# Substitutions in a minibinder against a Nonomuraea rubra dehydrogenase

The target is an NAD(P)-dependent dehydrogenase of the short-subunit alcohol dehydrogenase family, from Nonomuraea rubra.

Target sequence: MDVRDPHSWQDLATKVRTTYGRLDLLVNNAGVSTRADLLSTTDDDWDRILRTNLWAPWAGIRTFIEDLTTSPRASVVNIGSIYGHLPPPPPPAPPSSVAYQVSKAGLHMLTRTAAVELAPRGIRVNAVLPGVFVTPLLQDLPAEQLRPRIERAPMARPGDPADVAAAVCYLASPQASFVTGVLLPVDGGYTAS

Starting minibinder: MTLEERLQEAAEEALRRGSVASQANFVFILDESTDSVRVLFIPSDPSDPDDPDFEWALLRPKR

A model of the two together, with the target as the first chain:
């Protein structure tokens, strides 16, 4: 399956519908980037990043709209980024793709728009905005390139996938039944200071 | 174990797999009658050897 291909989404929707008949939670976590700066970002990287990070979440919501509507606890949680809100720090931190930042900023607006339009269906739509996490893409970087990003957060440590999972689970739970359209940072205070 | 606790474990595992191997979307199906959680992985690029195969991350209650 390819999140960039509309036919792949339709094939998945058919499988979900015939096997389960409902969908309770969609998490749009797929995200790709590059380490190009503003002027070295290629057209191909631009298209690929926006397709994966922005178009695919919209395509997923559209594809599963009826299966979500059937659920008594339907929600969508988009995995955004603090870098959809703030640019990354300058050198010695590695450069970050402008396409990534724009795609995540767009995803934050998509979250708000979808929350408003889908509320009549009983579908809540929220985003978690992770701060700095050590991912496979970042594990190979020298510590002096990573440290400025990590230390920028007041809590001065990278996040753990469990931190994001806790936020996702809250937003998907009945305890969040009046919460829709929120952009929730899980960032150790990065965006607060 | 409650349904919400099972969802927490499934979400942690899905996000760990997505962060470590590849970036993937997830679909969760919750069955309150059996307190079960099912996860489907939606890989971002099926040609990437680091993307997870389309498979079930199974947290099935066995009785």
């Amino acid at each position: 399956m390819d999140v960039r291909d509309p036919h792949s989404w339709q094939d998945l929707a058919t499988k979900v519908r015939t096997t389960y008949g409902r969908l309770d939670l969609l998490v749009n976590n797929a995200g790709v980037s590059t380490r190009a700066d503003l002027l070295s970002t290629t057209d191909d990287d631009w298209d690929r990043i926006l397709r994966t990070n922005l178009w695919a979440p919209w395509a997923g919501i559209r594809t599963f709209i009826e299966d979500l509507t059937t659920s008594p606890r339907a929600s969508v949680v988009n995995i955004g980024s603090i870098y959809g809100h703030l640019p990354p720090p300058p050198p010695p931190a590695p450069p970050s793709s402008v396409a990534y930042q724009v795609s995540k900023a767009g995803l934050h607006m998509l979250t708000r728009t979808a929350a408003v339009e889908l509320a009549p269906r009983g579908i809540r739509v929220n985003a978690v905005l992770p701060g700095v996490f050590v991912t496979p893409l970042l594990q190979d970087l020298p510590a002096e390139q990573l440290r400025p990003r990590i230390e920028r957060a007041p809590m001065a440590r990278p996040g753990d996938p469990a931190d994001v999972a806790a936020a996702v689970c809250y937003l998907a739970s009945p305890q969040a039944s009046f919460v829709t359209g929120v952009l929730l940072p899980v960032d150790g205070g990065y965006t607060a200071s | 174990m409650t349904l919400e606790e099972r969802l927490q474990e499934a979400a942690e595992e899905a996000l760990r797999r997505g962060s470590v191997a590849s970036q993937a979307n997830f679909v969760f199906i919750l069955d309150e009658s059996t307190d079960s959680v099912r996860v489907l992985f939606i890989p971002s690029d099926p040609s990437d050897p680091d993307d997870p195969d389309f498979e079930w991350a199974l947290l099935r209650p066995k009785r």

All structures and binding outcomes here are computed predictions, not experimental measurements.

## The first helix and first strand

Trial 1 makes L15F in the binder's first helix, where Leu15 rests against target Val164 and Ala165. Predicted binding is greatly improved. Phe15 keeps those neighbors and also reaches target Asn29, Ile79 and Val168, while binder Val20 settles against target Pro130 and Phe133. The ring probably fills a largely hydrophobic pocket better than leucine does. This design becomes the parent, the best so far and the base for further substitutions.

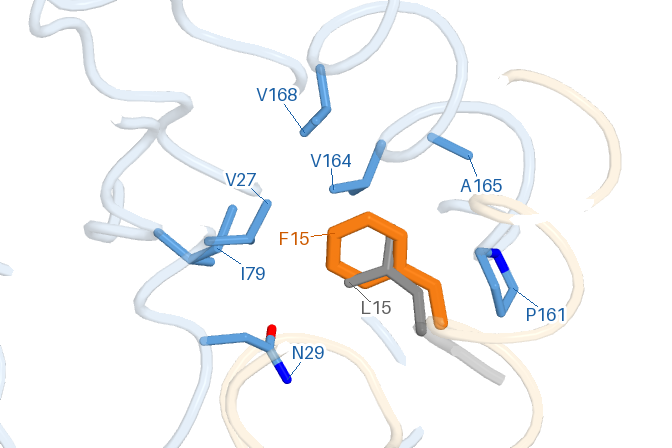
L15F near target Asn29, Ile79, Val164, Ala165 and Val168, with the old side chain gray, the new one orange and target residues blue. Dashes in these pictures mark polar contacts in a single prediction; the text counts only contacts that most of the models share.

Trial 2 is F28Y, in the first strand. Binder Phe28 forms backbone hydrogen bonds with target Asp24 and Leu25 and lays its ring against Leu25 and Val27. Predicted affinity falls sharply. No reliable bound structure emerges, but a plausible cause is a hydroxyl forced into nonpolar surroundings.

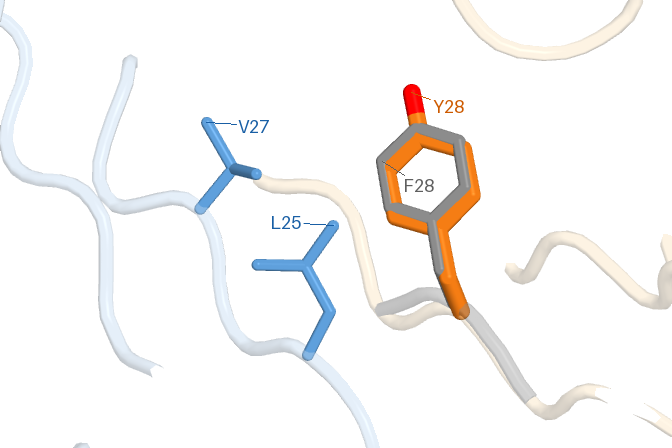
F28Y beside target Leu25 and Val27.

Trial 3 combines L3H+A21K+F26M. Binder Leu3 grazes target Arg73, Ala21 donates or accepts a backbone hydrogen bond with target Asn29, and Phe26 contacts target Val27 and Asn29. The variant is predicted to bind far more weakly. His3 and Met26 keep the same partners, but Lys21 loses the Asn29 bond and only brushes target Pro136, and several helix contacts disappear. A disturbed loop may be responsible, though no substitution is isolated.

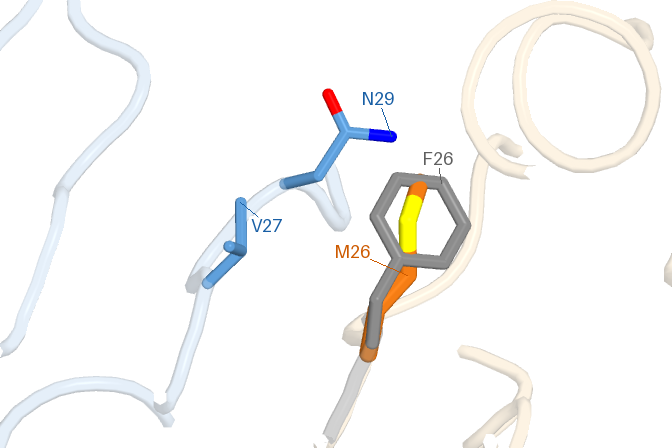
F26M beside target Val27 and Asn29.

In trial 4, S22V+A24V+I29L, binder Ser22 and Ala24 begin with backbone hydrogen bonds along target Asn29, Ala30 and Gly31, and Ile29 touches target Tyr20 and Arg22. The set is predicted to destabilize the complex severely. With no trustworthy placement of the binder, one can only suspect that branched valines crowd the close backbone pairing.

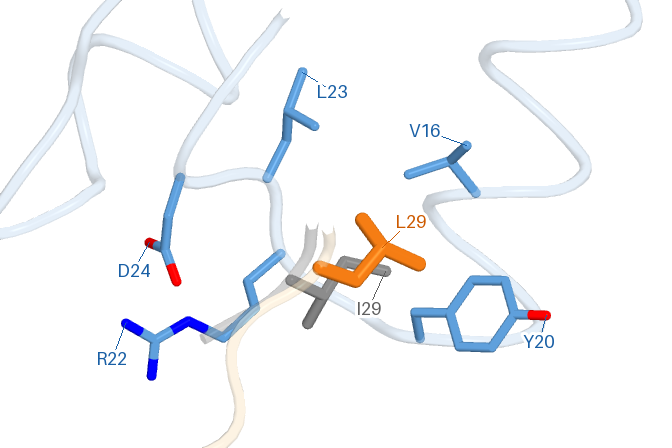
I29L near target Val16, Tyr20, Arg22 and Leu23.

Trial 5 introduces F15Y+E32Y+E55Q. Binder Phe15 occupies the pocket by target Ile79 and Val168, Glu32 skims target Arg73, and Glu55 hydrogen-bonds to target Tyr20. Predicted binding is much reduced, and the bound arrangement is uncertain. A hydroxyl in the pocket could be costly, as could removing the acidic side chains.

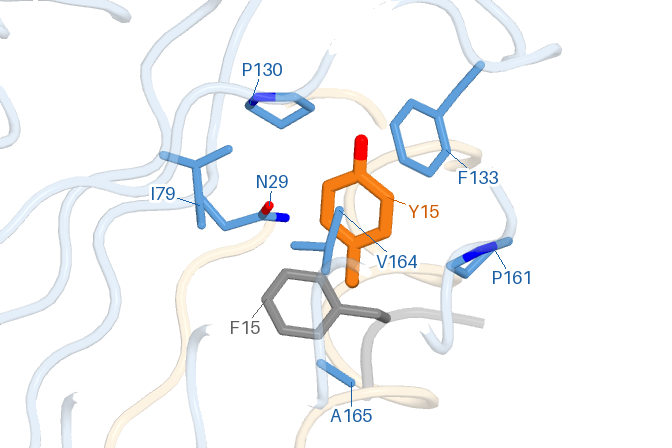
F15Y near target Asn29, Ile79, Val164 and Ala165.

Trial 6 pairs V20F+F28T. Binder Val20 nestles among target Pro130, Phe133, Pro161 and Val164, while Phe28 covers target Leu25 and Val27. The pair is predicted to be strongly deleterious and yields no dependable complex. Phenylalanine may overfill the first site, or threonine may leave the second poorly covered.

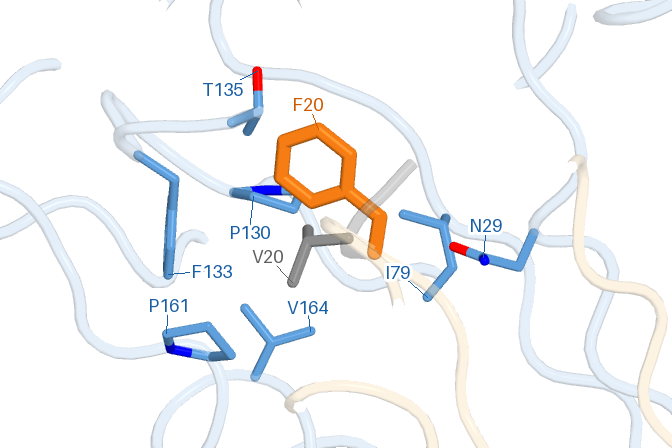
V20F among target Pro130, Phe133, Pro161 and Val164.

Trial 7 makes F15M+Q23N+E32K. Binder Phe15 fills its pocket, Gln23 lightly contacts target Asn29 and Pro136, and Glu32 lies at the edge of target Arg73. Predicted affinity drops steeply. Asn23 gains a hydrogen bond to the backbone of target Gly31, but Met15 no longer reaches target Asn29, Ile79 or Val168. Lys32 puts positive charge near target Arg73, which loses its salt bridge with binder Glu4. Poorer filling and charge repulsion may both contribute.

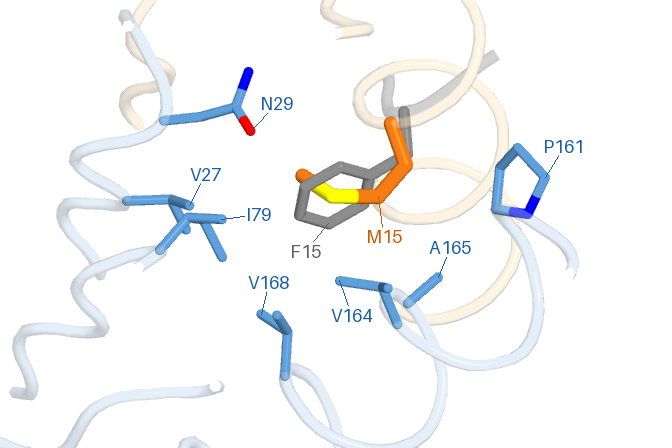
F15M near target Ile79, Pro161, Val164, Ala165 and Val168.

Trial 8 is N25R. Binder Asn25 sits against target Asn28 and Ala30 and hydrogen-bonds to the backbone of Asn29 and Ala30. Predicted binding is greatly reduced, leaving no credible docked structure. A short amide suits bonding to a nearby backbone, and the long, charged arginine probably cannot fit the same space.

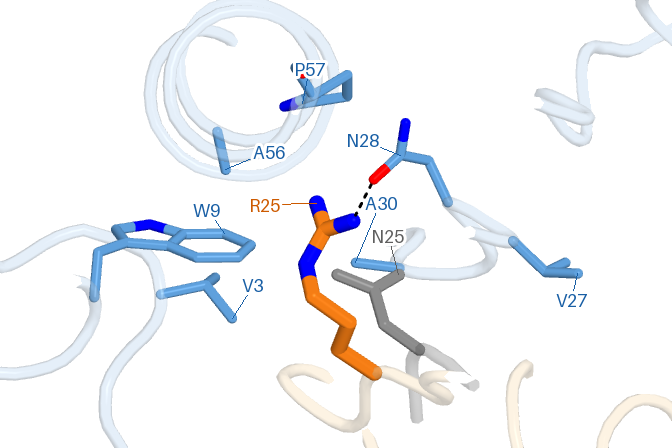
N25R near target Val27, Asn28 and Ala30.

Trial 9 joins N25R+F26M+F28Y, replacing binder side chains that together follow the target from Leu25 to Ala30. This design is predicted to bind much more weakly, again without a well-defined complex. N25R and F28Y each carry a large predicted penalty alone, so little can be learned about Met26.

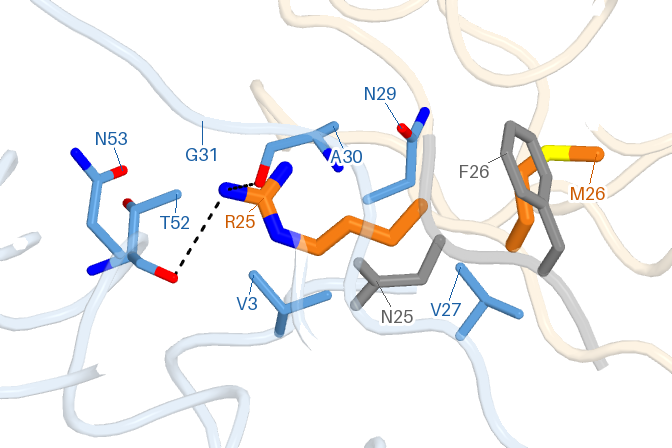
N25R and F26M near target Val27, Asn29, Ala30 and Gly31.

## The loops and their neighbors

Trial 10 makes E13L+A21N. Binder Glu13 has no persistent target contact, and Ala21 offers its backbone hydrogen bond to target Asn29. Predicted affinity rises. Leu13 also makes no lasting contact, whereas Asn21 keeps the backbone bond, touches target Ile79 and hydrogen-bonds to target Lys104 and the Gly80 backbone. The amide's new polar partners are the likeliest explanation, although A21N is not tested alone. Both substitutions enter the parent.

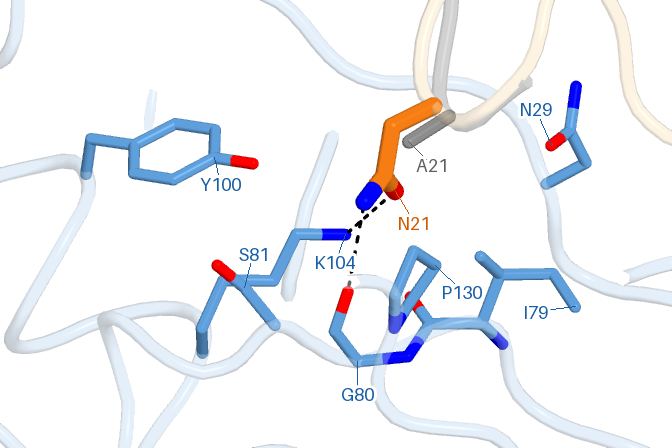
A21N near target Asn29, Ile79, Gly80 and Lys104.

Trial 11 tests A11P+S44H. Binder Ala11, in the helix, touches target Ala165, and Ser44, in a loop, touches target Ala30. The pair is predicted to destabilize the complex markedly. Pro11 meets target Val168 and Cys169, and His44 meets target Val32 and Thr52, but binder Leu7 and Arg16 lose their contacts with target Cys169 and Pro161. Proline lacks the backbone NH that a helix needs, making it the likelier cause.

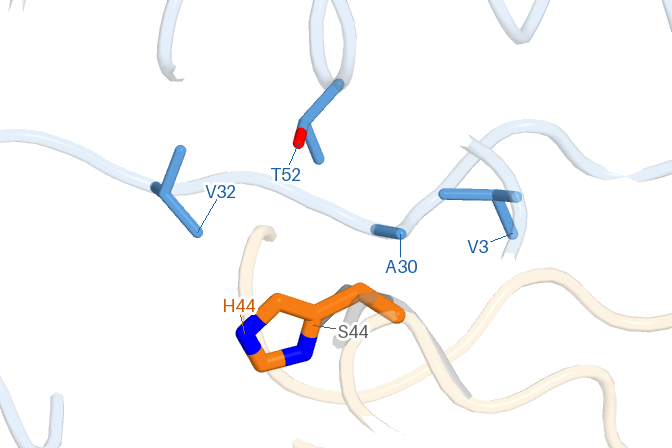
S44H near target Ala30, Val32 and Thr52.

Trial 12 combines V27L+I29F+S44H. Binder Val27 contacts target Leu23 and Phe64, Ile29 contacts target Tyr20 and Arg22, and Ser44 contacts target Ala30. The variant is predicted to bind more tightly. Leu27 adds target Leu26, Phe29 adds target Val16 and Leu23, and His44 again reaches target Val32 and Thr52. Broader hydrophobic coverage seems to outweigh a few contacts lost elsewhere, though the credit cannot be divided. His44 is evidently tolerated here, which supports suspicion of the proline in trial 11. All three substitutions are carried forward.

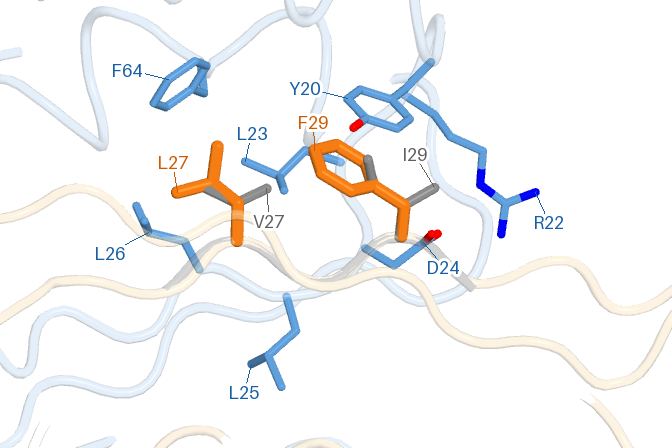
I29F and V27L near target Tyr20, Arg22, Leu23, Leu26 and Phe64.

## The helix face and the adjoining strand

Trial 13 is E4N+F15Y+G18S. Binder Glu4 forms a salt bridge with target Arg73, Phe15 sits in its pocket, now also touching target Val27, and Gly18 grazes target Asn29. Predicted binding is reduced. Asn4 cannot keep the salt bridge, and Ser18 adds little. Tyr15 hydrogen-bonds to target Asn29 but gives up Val27, Ile79 and Val168, suggesting that a polar bond may not repay the lost packing and charge pairing.

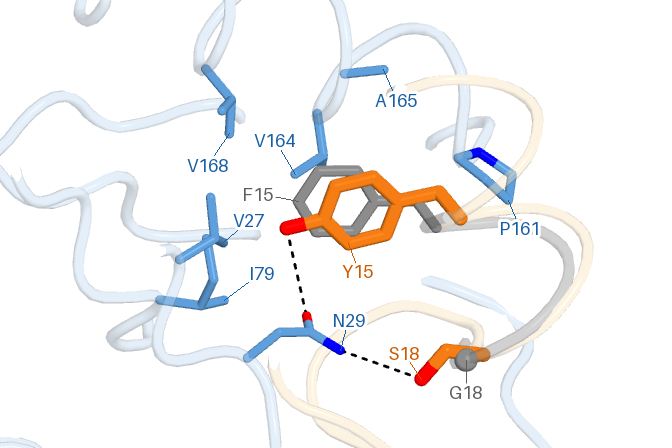
F15Y and G18S near target Val27, Asn29, Ile79, Val164 and Val168.

Trial 14 makes F26Y, where binder Phe26 pairs its backbone with target Val27 and rests against Val27 and Asn29. The substitution is predicted to be about neutral. Tyr26 keeps these contacts and adds a hydrogen bond to target Asn29, perhaps only offsetting the water its hydroxyl must shed. The parent keeps Phe26.

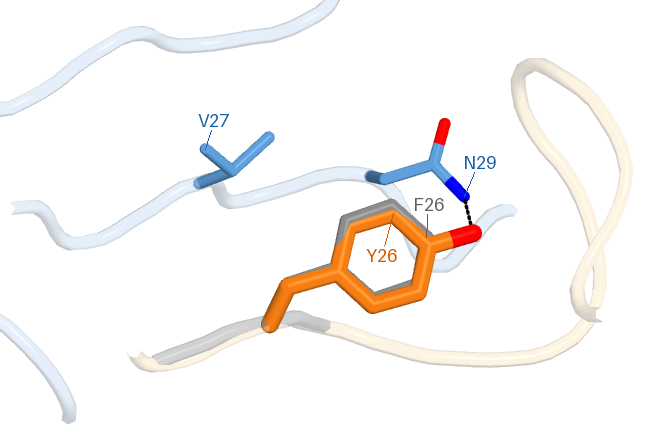
F26Y beside target Val27 and Asn29.

In trial 15, Q8H replaces a binder glutamine that leans on target Cys169. Predicted binding is essentially unchanged. His8 also reaches target Ala166, while binder Leu7 and Ala11 lose contacts, and binder Asp45 forms a salt bridge with target Arg4 but approaches the like-charged Asp2. Gains and losses appear to cancel, and Gln8 stays.

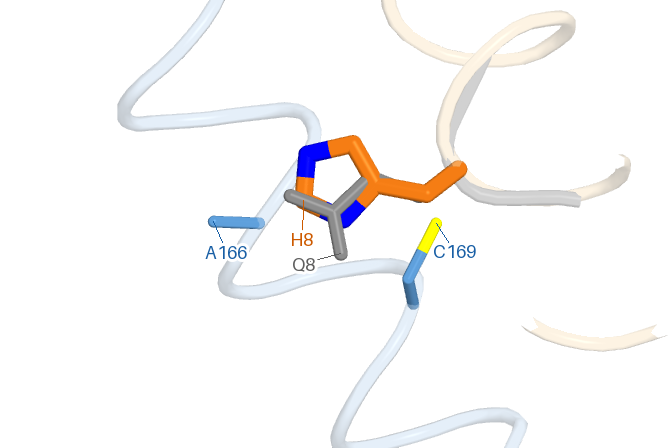
Q8H beside target Ala166 and Cys169.

Trial 16 makes F15W+N21Q. Binder Phe15 fills the hydrophobic pocket, and Asn21 hydrogen-bonds to target Asn29, Gly80, Tyr100 and Lys104. Predicted affinity falls substantially. Trp15 retains most pocket contacts, but Gln21 holds none steadily, and binder Ser19 and Val20 let go of target Asn29, Pro130 and Phe133. Either larger side chain could be displacing the loop.

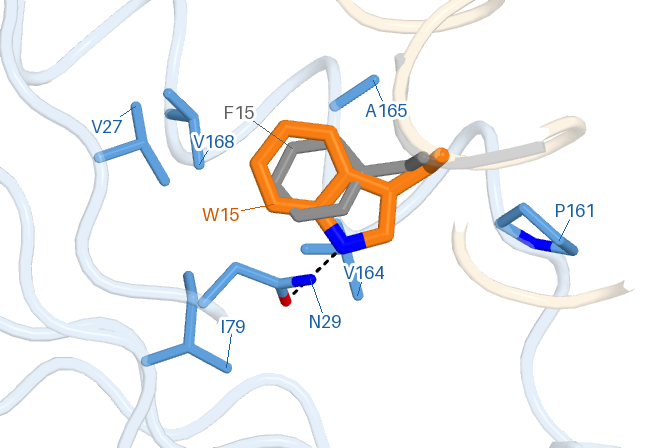
F15W near target Val27, Asn29, Ile79, Pro161, Val164 and Val168.

## What the predictions favor against this target

The best design comes from trial 12 and carries E13L+L15F+A21N+V27L+I29F+S44H. It is predicted to bind far more tightly than the starting minibinder, with a confidently modelled interface.

Final sequence: MTLEERLQEAAELAFRRGSVNSQANFLFFLDESTDSVRVLFIPHDPSDPDDPDFEWALLRPKR

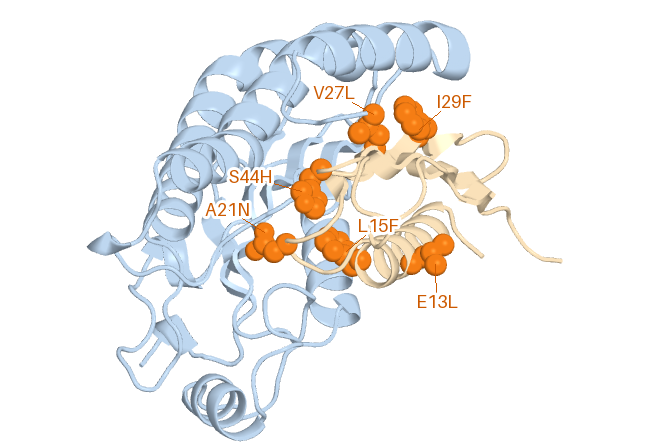
The final complex, with the target pale blue, the binder pale orange and side chains that differ from the start as orange spheres.

The predictions favor a binder whose backbone, from position 22 to 30, pairs with the target between Asp24 and Gly31. Along it, they favor Asn25 for bonding to the target backbone, Phe or Tyr at 26, and Phe28 against target Leu25 and Val27. Leu27 and Phe29, introduced together with His44, cover the patch around target Tyr20, Leu23 and Phe64.

In the helix, the clearest preference is Phe15, filling the pocket by target Ile79, Val164 and Val168. In the following loop, compact Val20 fits by target Pro130 and Phe133, and Asn21 supplies a short amide toward target Gly80 and Lys104. Binder Glu4 and Arg16 complement target Arg73 and Asp160.

Arg25 and Tyr28 are the clearest things to avoid, since each alone greatly weakens predicted binding. Evidence from combined substitutions also argues, less firmly, against Tyr, Met or Trp at 15, bulkier residues at 20, 22 and 24, long side chains at 21, proline within the helix, and positive charge near target Arg73.